Scientist: The target is immunity protein 7 of a polymorphic toxin system from Thermomonosporaceae.

Target sequence: MAEWALRAETAAGRSYDAPNEALLLRLLGELGPGNQFLVVDRLDAPNDQHYMQIYRELDGTYTIEYRTGAADQHFETGAADLRQTFTVLTGWATGSPDWREGHDWRQWPVP

Starting minibinder: MITETVTVESADGTRTETVEVVRESPDETALVELPKALAGVPAEEVYLRVFPDGRASAYIVVNGKPHKNDIRVIR

Modelled complex:
């Protein structure tokens, strides 16, 4: 099975090469106070501007952000629970053509 | 105590800074404050995370939330 060319990092200071789905699910489940974000970078991209970041809000919902190459290609959405968040993350990780569906993505303002 | 230096390039690419990274053990992630001007956008804090494997990423804090920033690590 081909490993994903990804690296995960967490607010708690851990870094994981080539995470599989089970590890990603565990890392999402560990989000909370003291460990509030997970960033997953694409290692096969030409620069470090290709990633997804998940932040767990204090109310237990999730904010999902992704960037595709530049600051003006940065988008965010909310997700109500772990299952929705995991579906988005794994779809993004595998390059599924429909991973954005079902969410209202907002583009960040370009400064 | 482990000390290394890291060179970063500002988000707009016009400026470089060399910063010292200090950690107590080799398996510890270090956090190093960076000048706010390097971020190219308003931020409450700007910092570098340097992981045990030598990878480093820059972050900004906006409204209490950290986000990756365009500051490049060039070693």
């Amino acid at each position: 099975m081909a490993e994903w060319a990804l690296r995960a990092e967490t607010a708690a200071g851990r870094s994981y090469d080539a995470p599989n789905e089970a590890l990603l699910l565990r890392l999402l489940g560990e989000l909370g106070p003291g460990n509030q974000f997970l960033v997953v970078d694409r290692l096969d991209a030409p620069n470090d501007q290709h990633y997804m970041q998940i932040y767990r809000e204090l109310d237990g919902t999730y904010t999902i952000e992704y960037r595709t190459g530049a600051a003006d290609q940065h988008f965010e959405t909310g997700a109500a629970d772990l299952r929705q968040t995991f579906t988005v993350l794994t779809g993004w990780a595998t390059g599924s053509p429909d991973w954005r569906e079902g969410h209202d993505w907002r583009q960040w303002p370009v400064p | 105590m482990i000390t290394e230096t890291v060179t970063v390039e500002s988000a707009d690419g016009t400026r470089t800074e060399t910063v010292e990274v200090v950690r107590e053990s080799p398996d510890e992630t270090a956090l190093v404050e960076l000048p706010k001007a390097l971020a190219g956008v308003p931020a409450e804090e700007v910092y570098l995370r340097v992981f045990p494997d030598g990878r480093a990423s820059a972050y900004i804090v906006v409204n209490g939330k950290p986000h990756k920033n365009d500051i490049r690590v060039i070693r």

Colleague: Every structure and binding outcome here is predicted, not measured.

Scientist: The first variant has N69Y and D70E, in a binder loop. Asn69 has no steady contact, while Asp70 forms a salt bridge with target Arg67. Is predicted binding worse or better?

Colleague: Neither; about unchanged, so the parent sequence stays. Tyr69 grazes target Gln49, and Glu70 rests against it. The lost bridge may be dispensable.

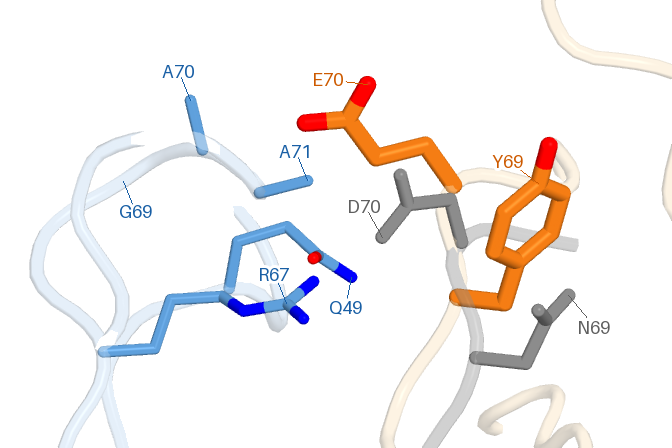
D70E and N69Y, with old side chains gray, new ones orange, and target residues including Gln49 and Arg67 blue. These views use one predicted model apiece and draw its polar contacts as dashes; the text follows the consensus of the predictions, so the two can differ.

Scientist: Binder Tyr59, in strand 5, hydrogen-bonds to target Glu9 and touches Phe37. Pro66, in strand 6, meets target Phe37 and Tyr55, its backbone bonding to Gln53. Do Y59H and P66M impair binding?

Colleague: Yes, predicted binding is impaired. No reliable pose emerges, so disturbed packing around target Phe37 is only a guess.

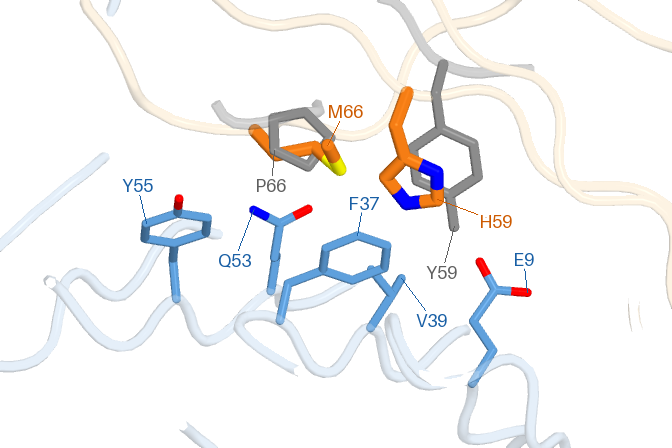
P66M and Y59H beside target Glu9, Phe37 and Tyr55.

Scientist: Binder Arg49, in strand 4, bonds to the backbone of target Thr10 and Ala11 and lies against Ala11 and Phe37. How does binding shift with R49Q plus N69T in the loop?

Colleague: Sharply upward in the prediction, making this the parent sequence. Binder Gln49 keeps both bonds, and Thr69 brushes target Gln49 and Tyr51. Binder Phe51 gains target Arg14, though Tyr59 loses its Glu9 bond. A smaller, neutral residue at 49 may fit better, but either edit could be responsible.

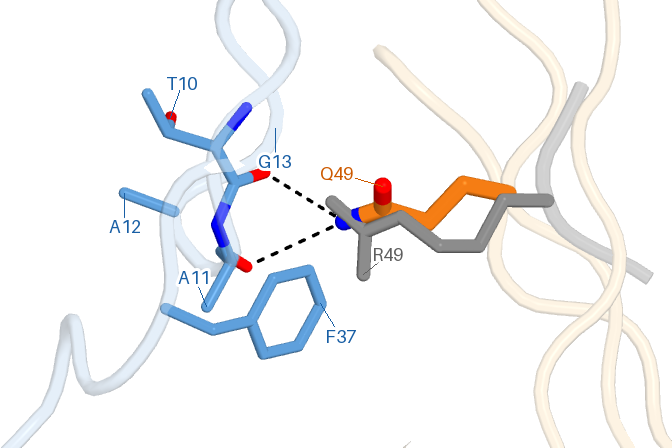
R49Q beside target Thr10, Ala11 and Phe37.

Scientist: Binder Tyr59 now touches target Phe37 and Val39. Lys68, in strand 6, pairs with target Asp41, leans on Tyr51, and bonds through its backbone to Tyr51 and Gln53. Do Y59F and K68Q favour binding or disfavour it?

Colleague: They strongly disfavour predicted binding, leaving no dependable pose. Removing the charge opposite Asp41 is a plausible cause.

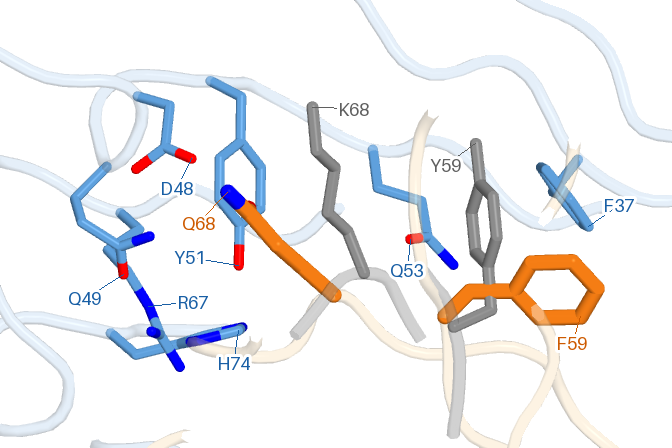
K68Q and Y59F, overlaid on the earlier pose, near target Phe37, Tyr51 and Gln53.

Scientist: Binder Phe51, in strand 4, covers target Glu9, Gly13, Arg14 and Ser15. What is your estimate for F51L with K68Y, which replaces the partner of target Asp41?

Colleague: Much weaker binding, by this estimate. The placement is uncertain, but losing both a flat ring and a salt bridge could explain it.

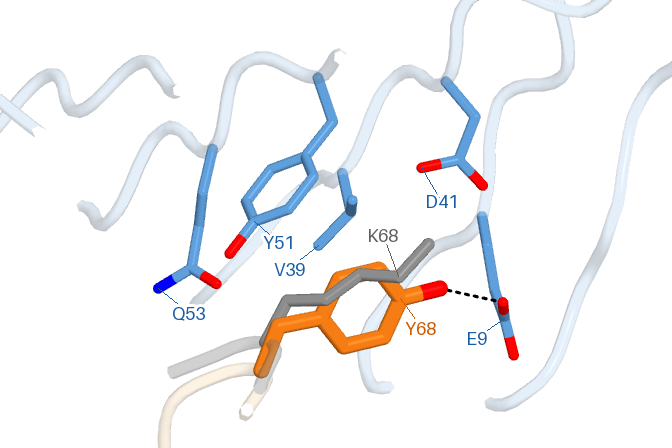
K68Y near target Asp41, Tyr51 and Gln53.

Scientist: Is binding worse or better when F51L comes with P42L, at a loop proline touching target Pro111?

Colleague: Far worse, as modelled. Leu42 makes no steady contact, and Leu51 reaches only target Gly13. Binder Gln49 loses its bonds, and Asp53 its bridge to target Arg7. Leucine probably cannot cover the surface as the ring does.

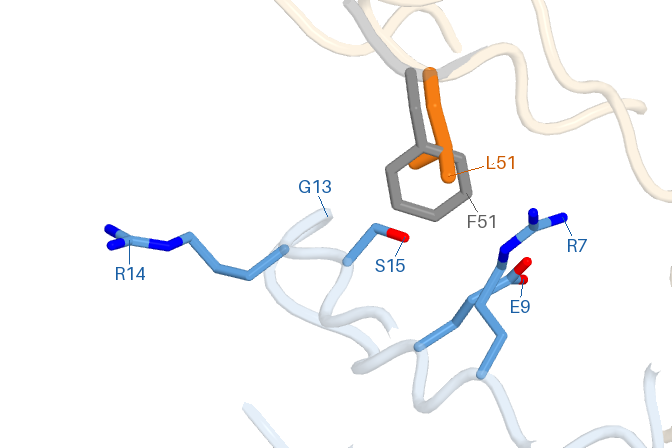
F51L beside target Glu9, Gly13, Arg14 and Ser15.

Scientist: Binder Arg55, in strand 5, lies against the like-charged target Arg7 and pairs with Asp17. Does R55L impair binding alongside P66R, at the proline touching target Phe37 and Tyr55?

Colleague: Yes, severely, in the prediction. Leu55 keeps Arg7 but loses Asp17, while Arg66 keeps Phe37 and Gln53 but loses Tyr55. Binder Gln49 also loses its bonds. These losses seem to outweigh new bonds from binder Tyr59 and Thr69.

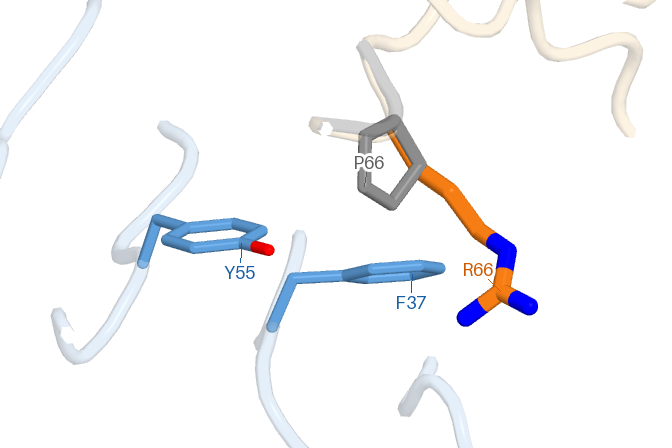
P66R beside target Phe37 and Tyr55.

Scientist: In strand 4, binder Tyr47 grazes target Phe37, and binder Gln49 holds the backbone of target Thr10 and Ala11. How does binding shift, if at all, with Y47R and Q49V?

Colleague: Predicted binding shifts far downward, with no trustworthy pose. Valine may be too short to reach the target, though no contacts confirm that.

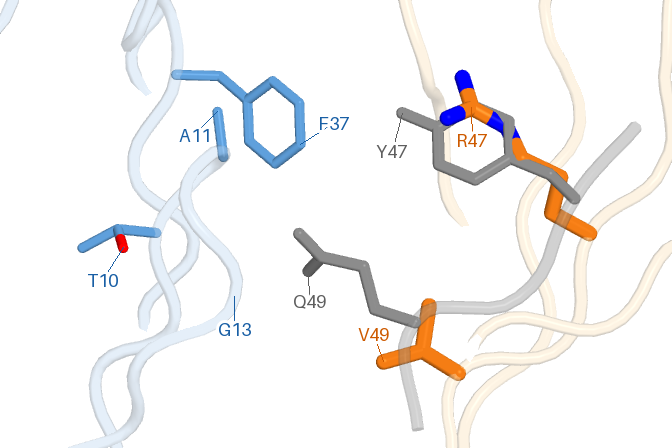
Q49V and Y47R near target Thr10, Ala11 and Phe37.

Scientist: Binder Thr69 brushes target Gln49 and Tyr51, and Asp70 pairs with target Arg67. Do T69L and D70N favour binding or disfavour it?

Colleague: They favour it, as computed, and join the parent sequence. Leu69 meets target Pro111, while Asn70 touches and hydrogen-bonds to target Gln49. Together these apparently repay the lost bridge and a lost backbone bond from Lys68 to target Tyr51.

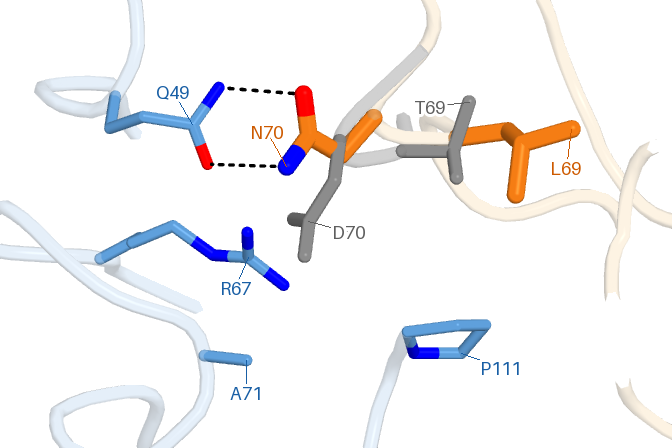
D70N and T69L near target Gln49, Arg67 and Pro111.

Scientist: Binder Lys65, in strand 6, rests on target Tyr55 and pairs with Glu57, while Phe51 covers target Glu9, Gly13 and Ser15. Would F51V with K65L strengthen, weaken or preserve binding?

Colleague: Greatly weaken it, by this estimate. The pose is unresolved, but valine presumably covers too little, and leucine cannot form a salt bridge.

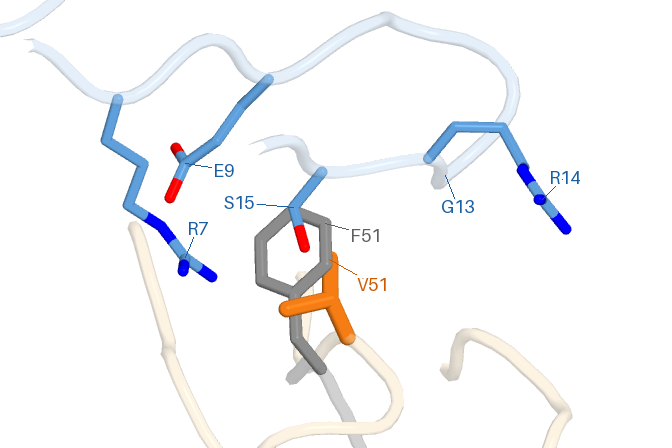
F51V, overlaid on the earlier pose, near target Glu9, Gly13 and Ser15.

Scientist: Binder Gln49 bonds to target Thr10 and Ala11, and Leu69 touches target Pro111. Is binding worse or better with Q49M and L69T?

Colleague: Better, in the prediction, and this becomes the parent sequence. Met49 gives up the bonds and nestles against target Ala11. Thr69 bonds to the backbone of target Pro111, which binder Ala11 and Ile60 now also touch, and Tyr59 regains target Glu9. A closer grip on the target's final residue may explain the gain.

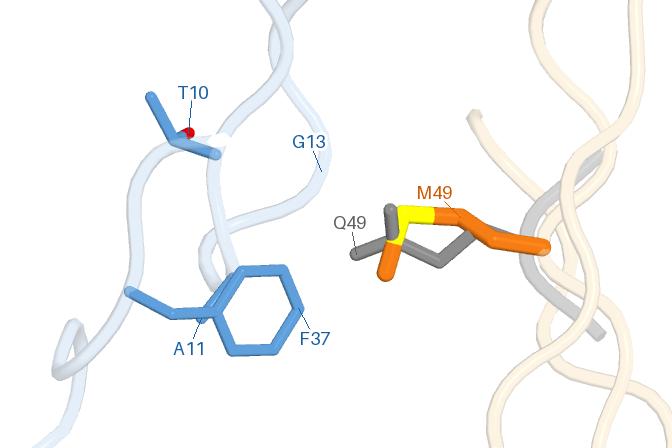
Q49M beside target Thr10, Ala11 and Phe37.

Scientist: Binder Val41, in a loop, touches target Pro111, while Tyr59 engages target Glu9, Phe37 and Val39. Do V41I and Y59H impair binding?

Colleague: Yes, predicted binding falls steeply. Ile41 keeps Pro111, but His59 retains only Phe37, and Asn70 loses its bond to target Gln49. Both His59 variants fare worse, suggesting that tyrosine's reach matters.

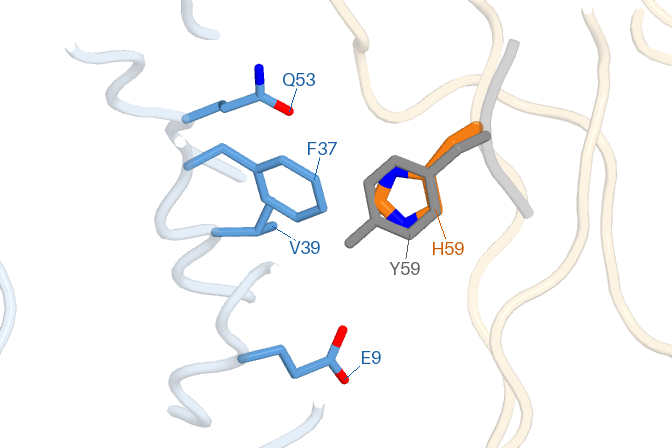
Y59H beside target Glu9, Phe37 and Val39.

Scientist: How does binding shift with Y47D and F51I, replacing the rings that graze target Phe37 and cover the target's Gly13 patch?

Colleague: Far downward, as modelled, without a credible pose. Isoleucine may be another poor substitute for a flat ring, although the new charge could contribute.

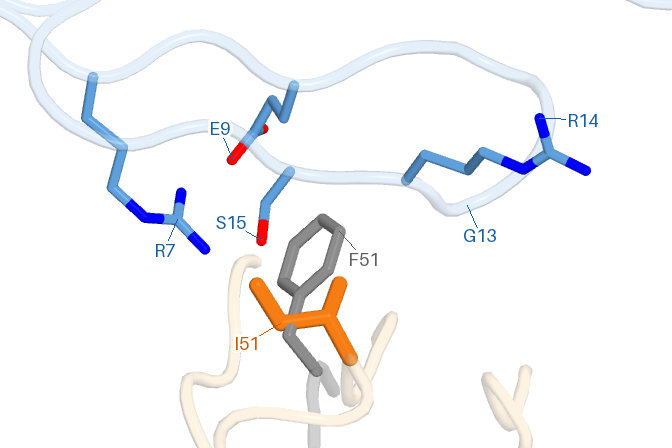
F51I, overlaid on the earlier pose, near target Glu9, Gly13 and Arg14.

Scientist: Binder Asn70 bonds to target Gln49 and, backbone to backbone, to Pro111. Does N70R, with F51Y over the target's Gly13 patch, favour binding or disfavour it?

Colleague: It strongly disfavours predicted binding. Tyr51 keeps the ring's contacts, but Arg70 only skims target Gln49 and Arg67, and binder Ala11, Met49 and Tyr59 lose packing. The missing Asn70 bonds may be responsible, though the added hydroxyl cannot be cleared.

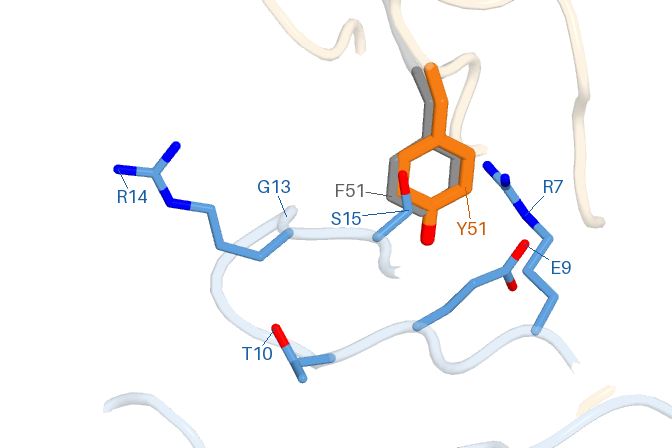
F51Y beside target Glu9, Gly13, Arg14 and Ser15.

Scientist: Binder Ser57, in strand 5, bonds to target Glu9. His67, in strand 6, bonds to target Glu65 and touches Trp108. What is your best estimate for S57R with H67N?

Colleague: Binding is expected to weaken greatly. Arg57 forms salt bridges with target Glu9 and Asp41, while Asn67 keeps Trp108 but loses Glu65. Binder Tyr59 loses its Glu9 bond, so arginine may be competing for acids that already have partners.

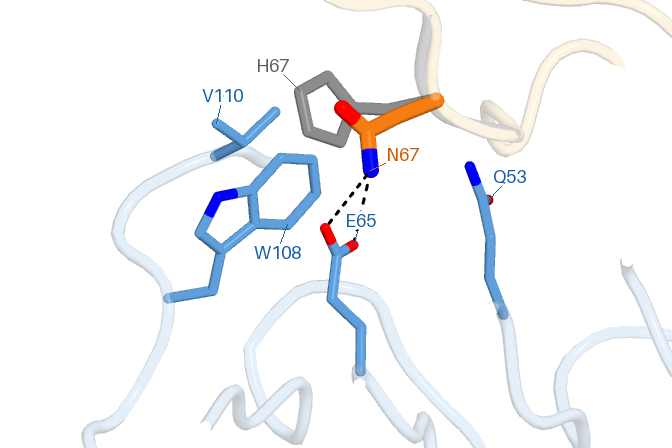
H67N near target Glu65 and Trp108.

Scientist: Binder Lys65 and Pro66 share target Tyr55, and reach Glu57 and Phe37 respectively. Is binding worse or better with K65I and P66G?

Colleague: Much worse, by prediction. Ile65 keeps Tyr55 without the bridge, and Gly66 keeps only its backbone bond to target Gln53. Glycine removes packing surface and probably loosens the strand.

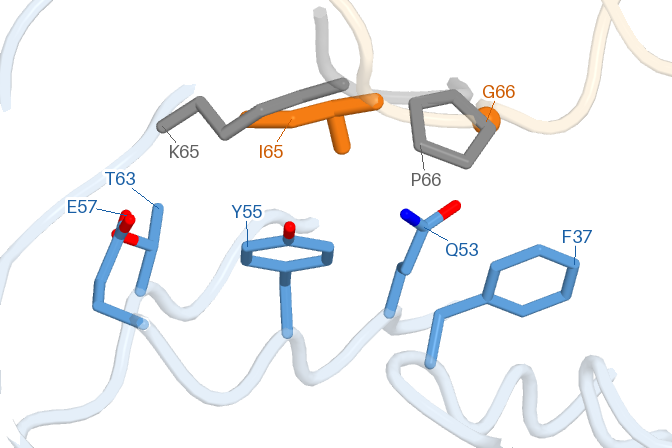
K65I and P66G near target Phe37, Tyr55 and Glu57.

Scientist: At those same contacts, do K65W and P66T impair binding?

Colleague: Yes, computed binding drops sharply. Trp65 spreads over target Tyr55, Glu57, Thr63 and Trp108, but the bridge disappears, Thr66 misses Tyr55, and binder Asn70 loses its bonds. Added bulk seemingly cannot replace the charge pairing and proline's fit.

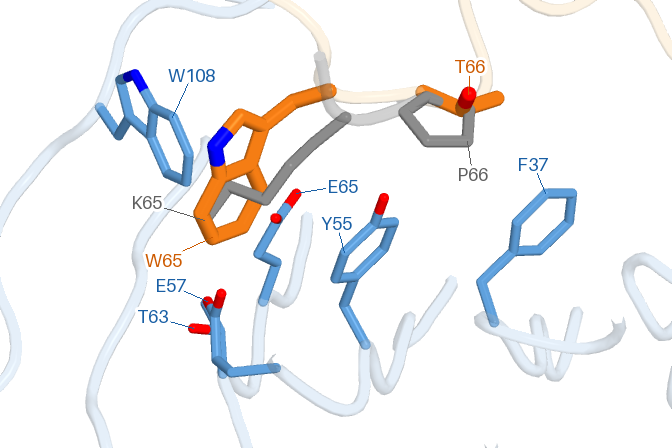
K65W and P66T near target Phe37, Tyr55, Glu57 and Trp108.

Scientist: Binder Ile60, in strand 5, touches target Pro111, and Asn70 bonds to target Gln49 and Pro111. How does binding shift with I60Q and N70A?

Colleague: Steeply downward, as predicted. Gln60 has no lasting contact, and Ala70 merely grazes target Gln49 and Arg67. Binder Ala11 and Thr69 also release Pro111, suggesting that these contacts support one another.

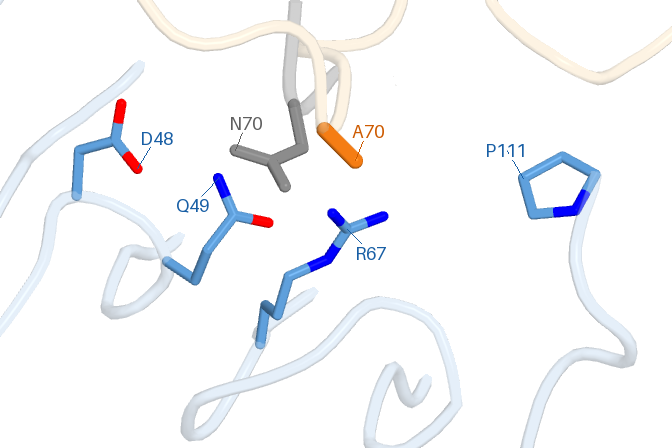
N70A near target Gln49, Arg67 and Pro111.

Scientist: With binder Phe51 covering the target's Gly13 patch and Asn70 holding target Gln49 and Pro111, do F51R and N70D favour binding or disfavour it?

Colleague: They heavily disfavour modelled binding. Arg51 pairs with target Glu9 but leaves the rest of the patch, and Asp70 only brushes target Gln49 and Arg67. Binder Tyr59 loses target Glu9 and Val39. The new bridge appears to be poor compensation.

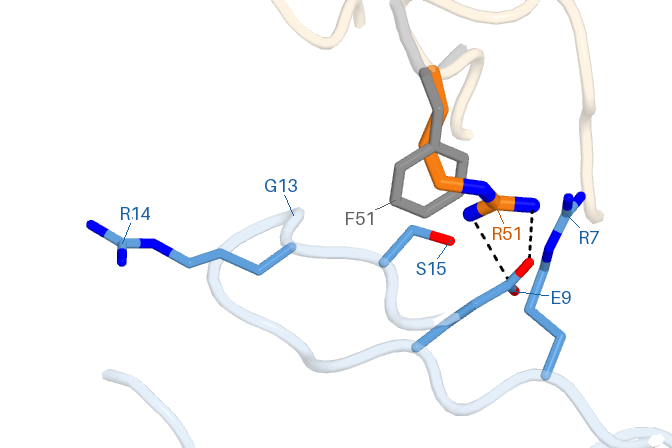
F51R beside target Arg7, Glu9 and Gly13.

Scientist: Which design is best overall?

Colleague: The one carrying R49M, N69T and D70N relative to the start. It is predicted to bind far better, with a confidently modelled interface.

Final sequence: MITETVTVESADGTRTETVEVVRESPDETALVELPKALAGVPAEEVYLMVFPDGRASAYIVVNGKPHKTNIRVIR

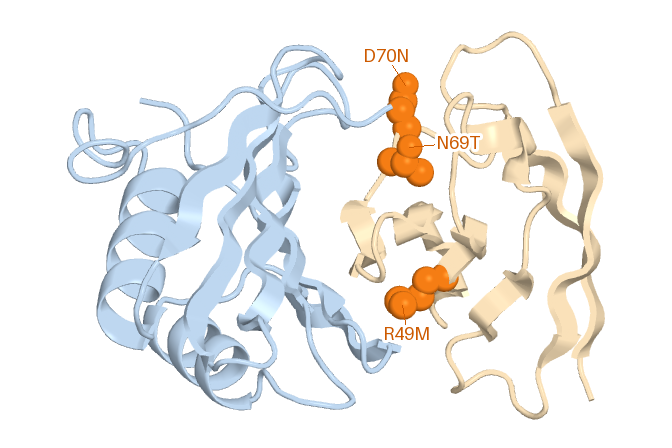
The final complex, with the target pale blue, the binder pale orange, and side chains that differ from the start as orange spheres.

Scientist: What does this target want from a binder?

Colleague: The predictions favour binder Phe51 over target Glu9 and Gly13 to Ser15, Tyr59 reaching target Glu9, Phe37 and Val39, and Pro66 against target Phe37 and Tyr55. Around these, they favour keeping positive Arg55, Lys65 and Lys68 opposite target Asp17, Glu57 and Asp41 respectively, with Ser57 and His67 bonding to target Glu9 and Glu65.

The predicted gains come with a long, neutral side chain at binder position 49 and with Thr69 and Asn70, small polar residues that join Ile60 around target Pro111. Variants that remove the rings, replace Pro66, or trade existing contacts for new arginine bridges fare poorly. Because the edits come in pairs, each preference for a single position remains an inference.